The target is a YCII-related domain-containing protein from the Terrabacteria group.

Target sequence: MKYLFLLYGTPLDEQSAEEQRETYTAYKAANEALAKAGVLIDCAPLQPVSASTTVQVRDGETLLTDGPAAEIKEHFGGYTLVECADLDEALRWAALMPAANGGSVEVRPLVPVEVPA

Starting antibody Fv, with heavy (HC) and light (LC) chains each numbered sequentially: VH: DVQLQESGPSLVKPSQTLSLTCSVTGDSITSYAWSWIRKFPGNRLEYMGYVNIFGDAYYNPSLKSRISITRDTSKNQYYLDLNSVTTEDTATYYCANDYLDYWGQGTLVTVSA VL: DIVLTQSPATLSVTPGNSVSLSCRASQSVDNRLHWYQQKSHESPRLLIKAASTRASGIPSRFSGSGSGTDFTLSINSVETEDFGMYFCQQSKSKNVTFGGGTKLEIK

Structure prediction before any mutation:
Amino acid sequence: MKYLFLLYGTPLDEQSAEEQRETYTAYKAANEALAKAGVLIDCAPLQPVSASTTVQVRDGETLLTDGPAAEIKEHFGGYTLVECADLDEALRWAALMPAANGGSVEVRPLVPVEVPA
Amino acid sequence: DVQLQESGPSLVKPSQTLSLTCSVTGDSITSYAWSWIRKFPGNRLEYMGYVNIFGDAYYNPSLKSRISITRDTSKNQYYLDLNSVTTEDTATYYCANDYLDYWGQGTLVTVSA
Amino acid sequence: DIVLTQSPATLSVTPGNSVSLSCRASQSVDNRLHWYQQKSHESPRLLIKAASTRASGIPSRFSGSGSGTDFTLSINSVETEDFGMYFCQQSKSKNVTFGGGTKLEIK
Repeated sequence: MKYLFLLYGTPLDEQSAEEQRETYTAYKAANEALAKAGVLIDCAPLQPVSASTTVQVRDGETLLTDGPAAEIKEHFGGYTLVECADLDEALRWAALMPAANGGSVEVRPLVPVEVPA
Repeated sequence: DVQLQESGPSLVKPSQTLSLTCSVTGDSITSYAWSWIRKFPGNRLEYMGYVNIFGDAYYNPSLKSRISITRDTSKNQYYLDLNSVTTEDTATYYCANDYLDYWGQGTLVTVSA
Repeated sequence: DIVLTQSPATLSVTPGNSVSLSCRASQSVDNRLHWYQQKSHESPRLLIKAASTRASGIPSRFSGSGSGTDFTLSINSVETEDFGMYFCQQSKSKNVTFGGGTKLEIK
């Protein structure tokens, strides 16, 4: 079963150089553990919300707005995608993510979907 | 071991730009974040800012309008540019890593007419 | 900014005696408080990281204690090579700051 981890934490521009190195090192270690266990499918950090653009189409007109589609109380900083046996296992892996200690990890199971060729 | 060495002019005239280079040996500059610190006459230390492993720079707010920190990964060097200097910018300038456990030897820069 | 206040400004000691240097932060820095030694014509040298962990190669006569706002660097049996400036530094905030320093000099 596939589970998406939505990683919410402190923005990089609010961290010292020391803190940024600690954050990077902790994520590297967590992702290596997931990979060694064979559960890691994919992961990536995201650029800051200031780099985002929202696209909408209304009455055939494309509308572009700088920034995210929704207000987010915490900084959404990246994702991790895992495949494991069940939700209980997914939650054990999520608790190892650095975001779980200083922020939050939202665990969302994926719906199996056939992607058109 | 990581080693750092500052280089640049020892004398800069007021209103000019102070430009310094830090040469890094013993590891790749992309492995760490890299800092600039200065020490004024009278032993006051000021953290100036850093460039992170992605090449993004972060600055002390007191210097934000005047400072630029950049890097060149092909030369394994990073740089300090401080614009519009005054005699109050006279200090010893140090490059250092993110944990501030590796420092260059420092270079005295005097701002004088 | 987080202000670090070091006391005393100058500390005179006879070699062989022990001393304590104080650093007080204007707000909690948790354990993100570090100690440096700087001798004349040298770069700062990290002594203690994270309030109490000695850096590599630092003699056991140096120790650090404290958390939050009040921190102490202790030097047991001061040696002649220990004279110089001592600075504390915090990395709790993104704007890193240093204390004003304590000069350790021979009595």

All structures and effects on binding are a prediction model's estimates, not measurements.

The first trial combines HC Y50L, HC Y99D and LC R32H. HC Tyr50 hydrogen-bonds to the target's Gln15 backbone and Gln20, HC Tyr99 lies against its Glu18 and Arg21, and LC Arg32 forms salt bridges with its Glu18 and Glu22. Predicted affinity falls sharply, and the model cannot place the variant reliably. Removing a positive charge and adding a negative one beside these glutamates is a plausible cause.

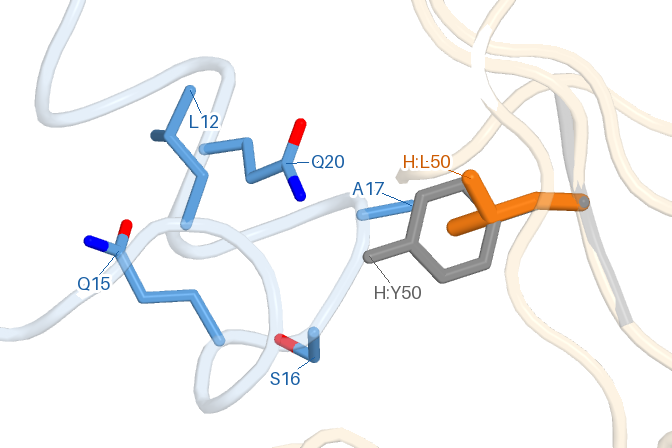
HC Y50L is overlaid on the earlier pose near target Gln15 and Gln20, with the old side chain gray, the new one orange and target residues blue. Here and below, any dashes link polar atoms that lie close in one sampled model; the text counts only contacts that most of the models share.

Trial 2 makes HC Y32D alone, replacing a CDR-H1 ring that rests on target Arg21. Predicted affinity decreases steeply, again with no reliable pose. Although aspartate could pair with arginine, the ring's broad surface seems to matter more.

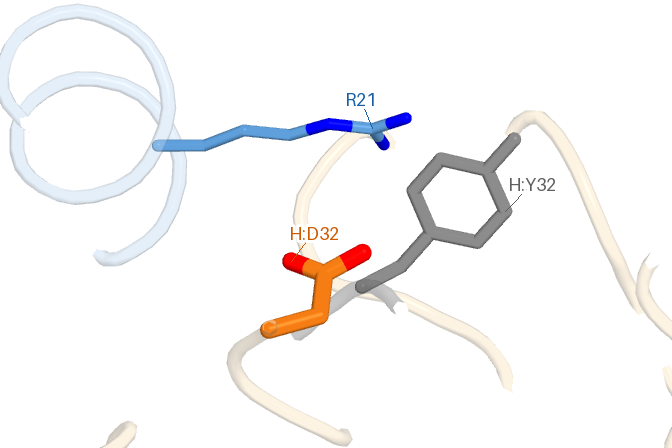
HC Y32D is shown beside target Arg21.

Trial 3 pairs HC N97P with HC Y99D in CDR-H3, where Asn97 only grazes target Arg21 and Tyr99 contacts Glu18 and Arg21. The result is a large fall in predicted affinity and an uncertain pose. Proline may distort the loop, or the target's Glu18 may repel the aspartate.

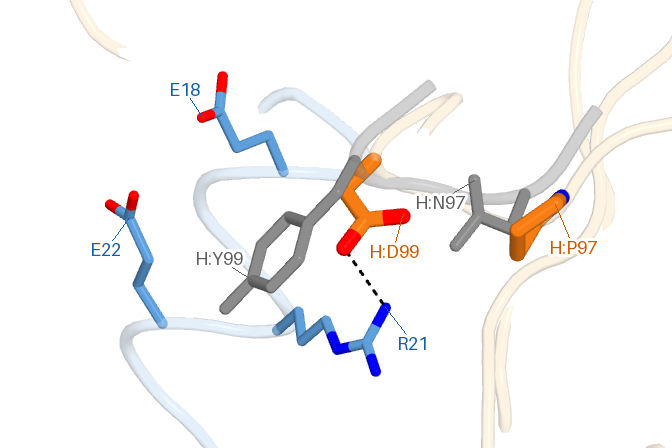
HC Y99D and N97P are shown with target Glu18, Arg21 and Glu22.

Trial 4 tests HC F54I and LC S91G. HC Phe54 brushes target Leu12, while LC Ser91 hydrogen-bonds to target Glu18. Predicted affinity holds about level, so the starting design remains the best design so far. HC Ile54 packs against Leu12 and Gln47, and the LC Gly91 backbone bonds to Ser16. The lost Glu18 bond and HC Tyr58's lost contacts with Leu12 and Asp13 may offset these gains.

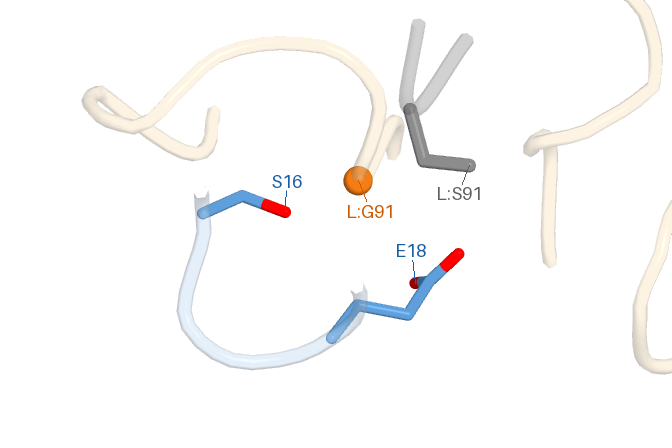
LC S91G is shown with target Ser16 and Glu18.

In trial 5, HC Y50F removes the CDR-H2 hydroxyl that bonds to target Gln15 and Gln20. Predicted affinity rises, making this the best design so far. The ring still sits against the target's Ser16, Ala17 and Gln20, and HC Tyr58 now reaches Gln20. A buried hydroxyl must give up its bonds to water, and this one may not have repaid that cost.

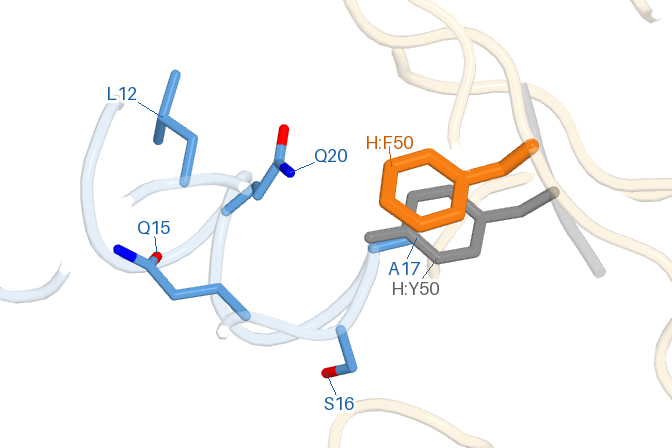
HC Y50F is shown among target Gln15, Ser16, Ala17 and Gln20.

Trial 6 introduces HC Y32L and HC Y58L, replacing one ring on target Arg21 and another on Leu12, Asp13 and Gln20. There is little change in predicted affinity, and neither mutation is kept. HC Leu32 retains Arg21, while HC Leu58 touches only Asp13. HC Phe54 picks up Leu12, perhaps compensating.

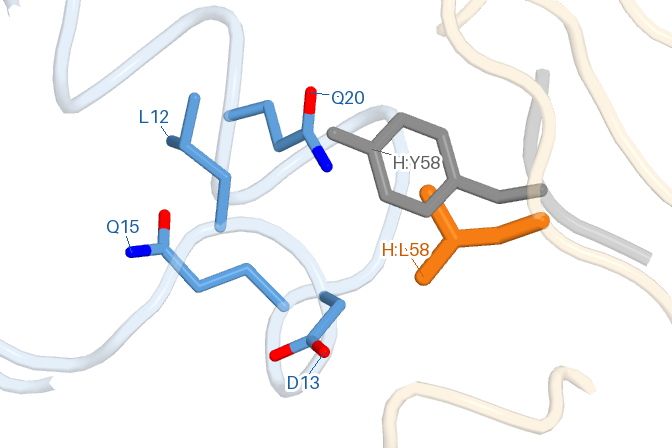
HC Y58L is shown near target Leu12, Asp13 and Gln20.

Trial 7 combines HC I53F, at a residue touching target Tyr24, with LC S91G, which removes the serine bonded to Glu18. Predicted affinity increases, and both mutations carry forward. HC Phe53 spans the target's Arg21 and Tyr24, LC Gly91 bonds through its backbone to Ser16, and LC Arg32 gains a salt bridge to Glu19. The larger ring may cover the helix better, though its effect cannot be separated from the glycine's.

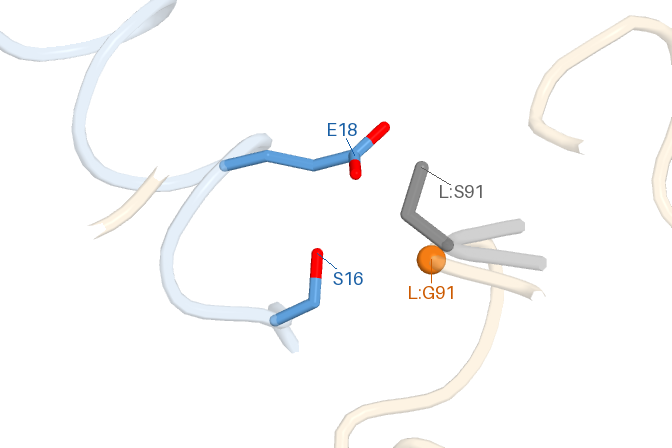
LC S91G is shown between target Ser16 and Glu18.

Trial 8 makes HC A33V, F54I and D56S. Ala33 is only marginally in contact with target Ala17, Phe54 now lies on Tyr24 and Pro45, and Asp56 skims Gln47. Predicted affinity rises, and this becomes the best design so far. HC Val33 packs against Ala17 and Gln20. HC Ile54 contacts Leu12, Pro45 and Gln47, and both its backbone and HC Ser56 hydrogen-bond to Gln47. HC Ser31 and Tyr32 also engage target Tyr24. The group appears to fit the helix and the Gln47 loop more closely, but no single mutation can take the credit.

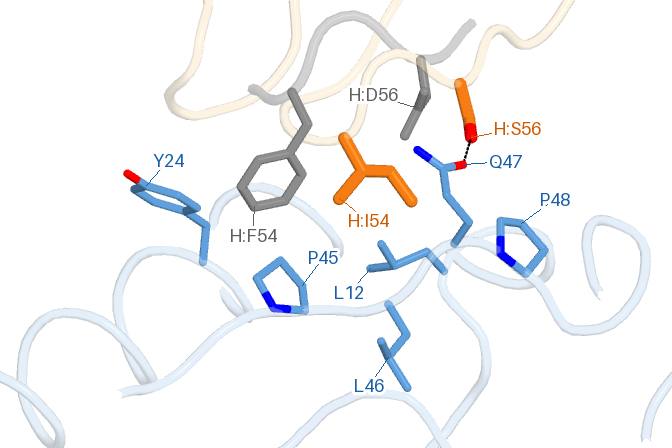
HC F54I and D56S are shown near target Leu12, Tyr24, Pro45 and Gln47.

Trial 9 tests HC D98Y, at an aspartate that touches target Ala17 and forms a salt bridge with Arg21. Predicted affinity decreases, so the aspartate stays. The tyrosine still meets Arg21 but cannot balance its charge. HC Val33 also loses Ala17 and Gln20, suggesting that the bulkier residue disturbs neighboring packing.

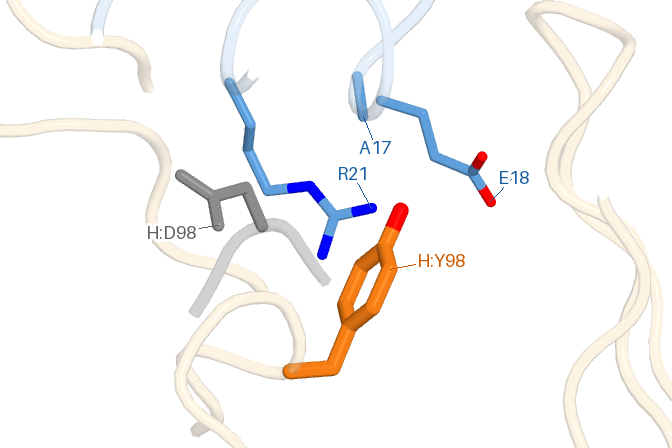
HC D98Y is shown with target Ala17, Glu18 and Arg21, with the old binder overlaid on the new pose.

Trial 10 replaces aromatic residues through HC Y32Q, F53L and Y99K. Tyr32 contacts target Arg21 and Tyr24, Phe53 covers Leu12, Gln20 and Tyr24, and Tyr99 lies along Glu18, Arg21 and Glu22, hydrogen-bonding to the last. Predicted affinity falls a long way. HC Gln32 finds no lasting contact, HC Leu53 keeps only Tyr24, and HC Lys99 touches Arg21 without pairing with the glutamates. The combined loss of ring surface is the likely reason.

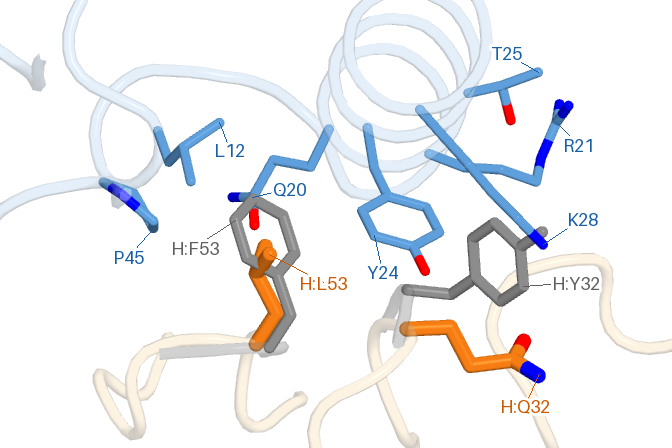
HC F53L and Y32Q are shown near target Leu12, Gln20, Arg21 and Tyr24.

In trial 11, HC Y32V alone shortens the residue spanning target Arg21 and Tyr24. Predicted affinity decreases. Valine reaches only Tyr24, HC Ser31 loses its hydrogen bond to that residue, and HC Val33 loses its packing. The tyrosine may therefore help seat the whole of CDR-H1.

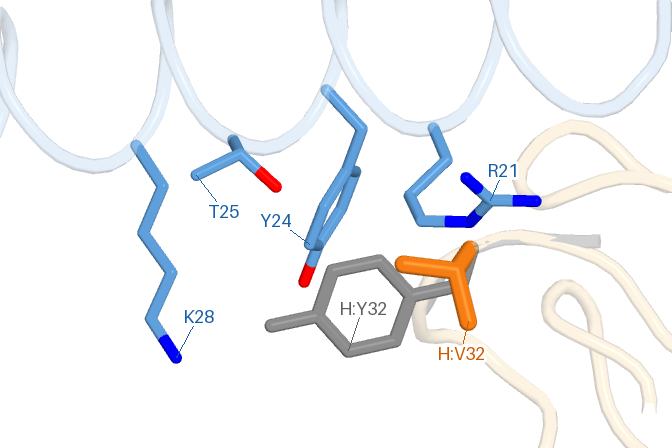
HC Y32V is shown with target Arg21 and Tyr24.

Trial 12 brings together HC V33L, HC S56Q and LC G91S. HC Val33 sits against target Ala17 and Gln20, HC Ser56 bonds to Gln47, and the LC Gly91 backbone bonds to Ser16. A large decrease in predicted affinity follows. HC Leu33 additionally reaches Arg21, HC Gln56 trades its hydrogen bond for contact with Pro48, and LC Ser91 returns to Glu18. Meanwhile, HC Asp98 loses Ala17 and HC Tyr99 loses Glu22, so the larger side chains may be pushing CDR-H3 out of place.

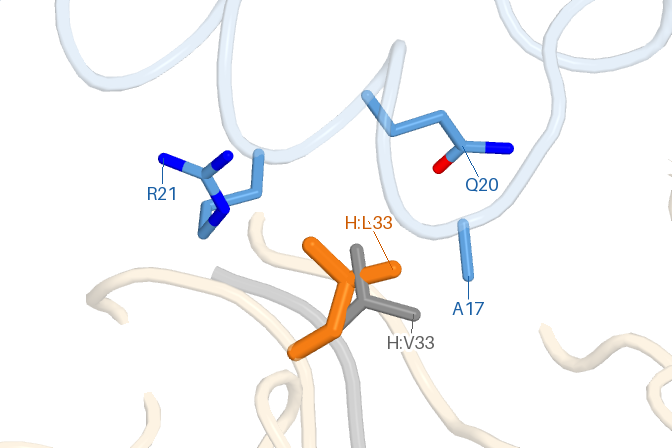
HC V33L is shown with target Ala17, Gln20 and Arg21.

Trial 13 makes HC Y32V, I54T and Y99A. The tyrosines flank target Arg21, also reaching Tyr24 and the glutamates respectively, while Ile54 packs against Leu12, Pro45 and Gln47. Predicted affinity falls. HC Val32 touches both Arg21 and Tyr24 this time, but HC Thr54 keeps only the backbone bond to Gln47, and HC Ala99 hardly reaches Arg21. Reduced packing is a likely cause, although Y32V alone already lowers predicted affinity.

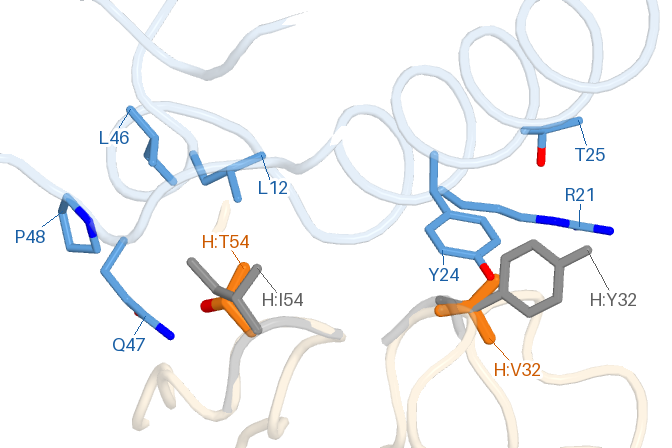
HC I54T and Y32V are shown near target Leu12, Arg21, Tyr24 and Gln47.

Trial 14 isolates HC Y32L, again replacing the ring on target Arg21 and Tyr24. This lowers predicted affinity, with leucine holding only Tyr24. The same mutation was tolerated alongside HC Y58L in trial 6, where it kept Arg21, so its cost seems to depend on the surrounding residues.

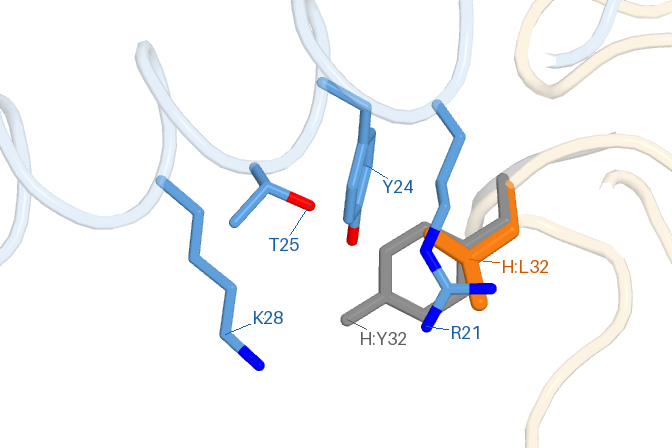
HC Y32L is shown beside target Arg21 and Tyr24.

Trial 15 combines HC S31P, Y32F and Y99F, each removing a hydroxyl. Ser31 bonds to target Tyr24, Tyr32 lies on Arg21 and Tyr24, and Tyr99 bonds to Glu22. Predicted affinity decreases. HC Pro31 touches Tyr24 without a hydrogen bond, HC Phe32 keeps only Arg21, and HC Phe99 retains Glu18 and Arg21 but loses Glu22. Unlike the hydroxyl at HC position 50, some of these may be useful, though proline could also alter the loop.

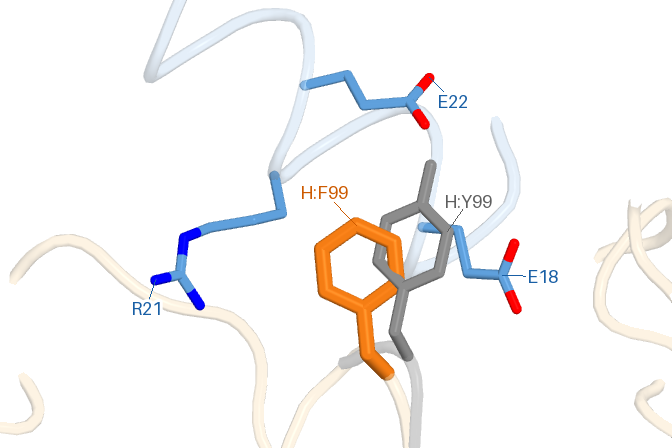
HC Y99F is shown with target Glu18, Arg21 and Glu22.

Trial 16 tests HC Y32D, N52T and S56A. Tyr32 spans target Arg21 and Tyr24, Asn52 hydrogen-bonds to Gln20, and Ser56 to Gln47. Predicted affinity falls steeply. HC Asp32 does form a salt bridge with Arg21 but leaves Tyr24, HC Thr52 merely touches Gln20, and HC Ala56 makes no stable contact. The new charge pair evidently cannot replace the lost ring and hydrogen bonds.

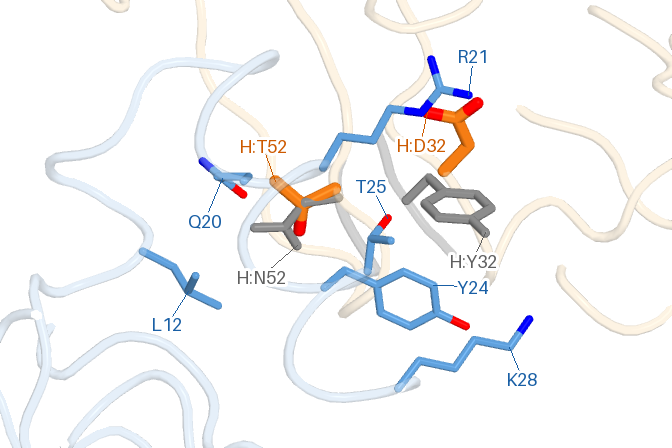
HC Y32D and N52T are shown near target Gln20, Arg21 and Tyr24.

The best design overall comes from trial 8 and carries HC A33V, Y50F, I53F, F54I and D56S with LC S91G. Its predicted affinity is far above that of the starting design, and its interface is modelled with confidence.

Final sequence: VH: DVQLQESGPSLVKPSQTLSLTCSVTGDSITSYVWSWIRKFPGNRLEYMGFVNFIGSAYYNPSLKSRISITRDTSKNQYYLDLNSVTTEDTATYYCANDYLDYWGQGTLVTVSA VL: DIVLTQSPATLSVTPGNSVSLSCRASQSVDNRLHWYQQKSHESPRLLIKAASTRASGIPSRFSGSGSGTDFTLSINSVETEDFGMYFCQQGKSKNVTFGGGTKLEIK

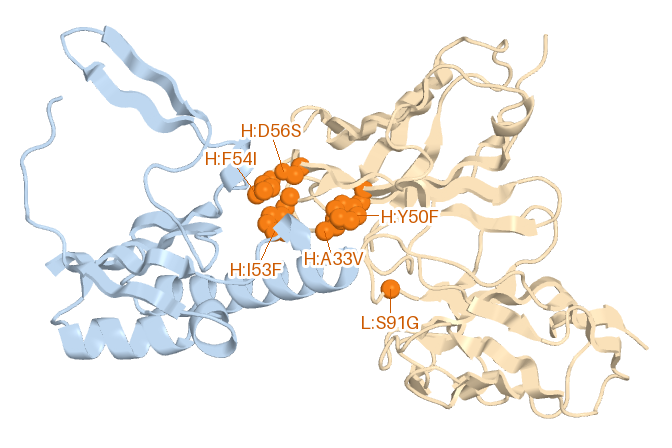
The final complex is shown with the target pale blue, the binder pale orange and side chains that differ from the start as orange spheres.

The predictions favor a binder that covers the target's helix from Ala17 to Tyr24 and extends to Gln47. Around target Arg21, they favor tyrosines at HC 32 and 99 and a salt-bridging aspartate at HC 98. Phenylalanine suits HC 50, against Ala17 and Gln20, and is the best-supported single improvement. The target's Glu18 and Glu22 are met by LC Arg32, with LC His34 bonding to Glu18 and LC Lys94 to the Asp13 backbone.

With support only from combined mutations, the predictions also favor hydrophobic packing by HC Val33, Phe53 and Ile54, a glycine at LC 91, and small polar side chains at HC 31, 52 and 56 to bond with target Tyr24, Gln20 and Gln47 respectively. They argue against shrinking HC Tyr32, making it acidic, or exchanging HC Asp98 for a bulky ring. More tentatively, they disfavor replacing HC Tyr99, especially with aspartate, and enlarging the residues at HC 33, HC 56 and LC 91 together.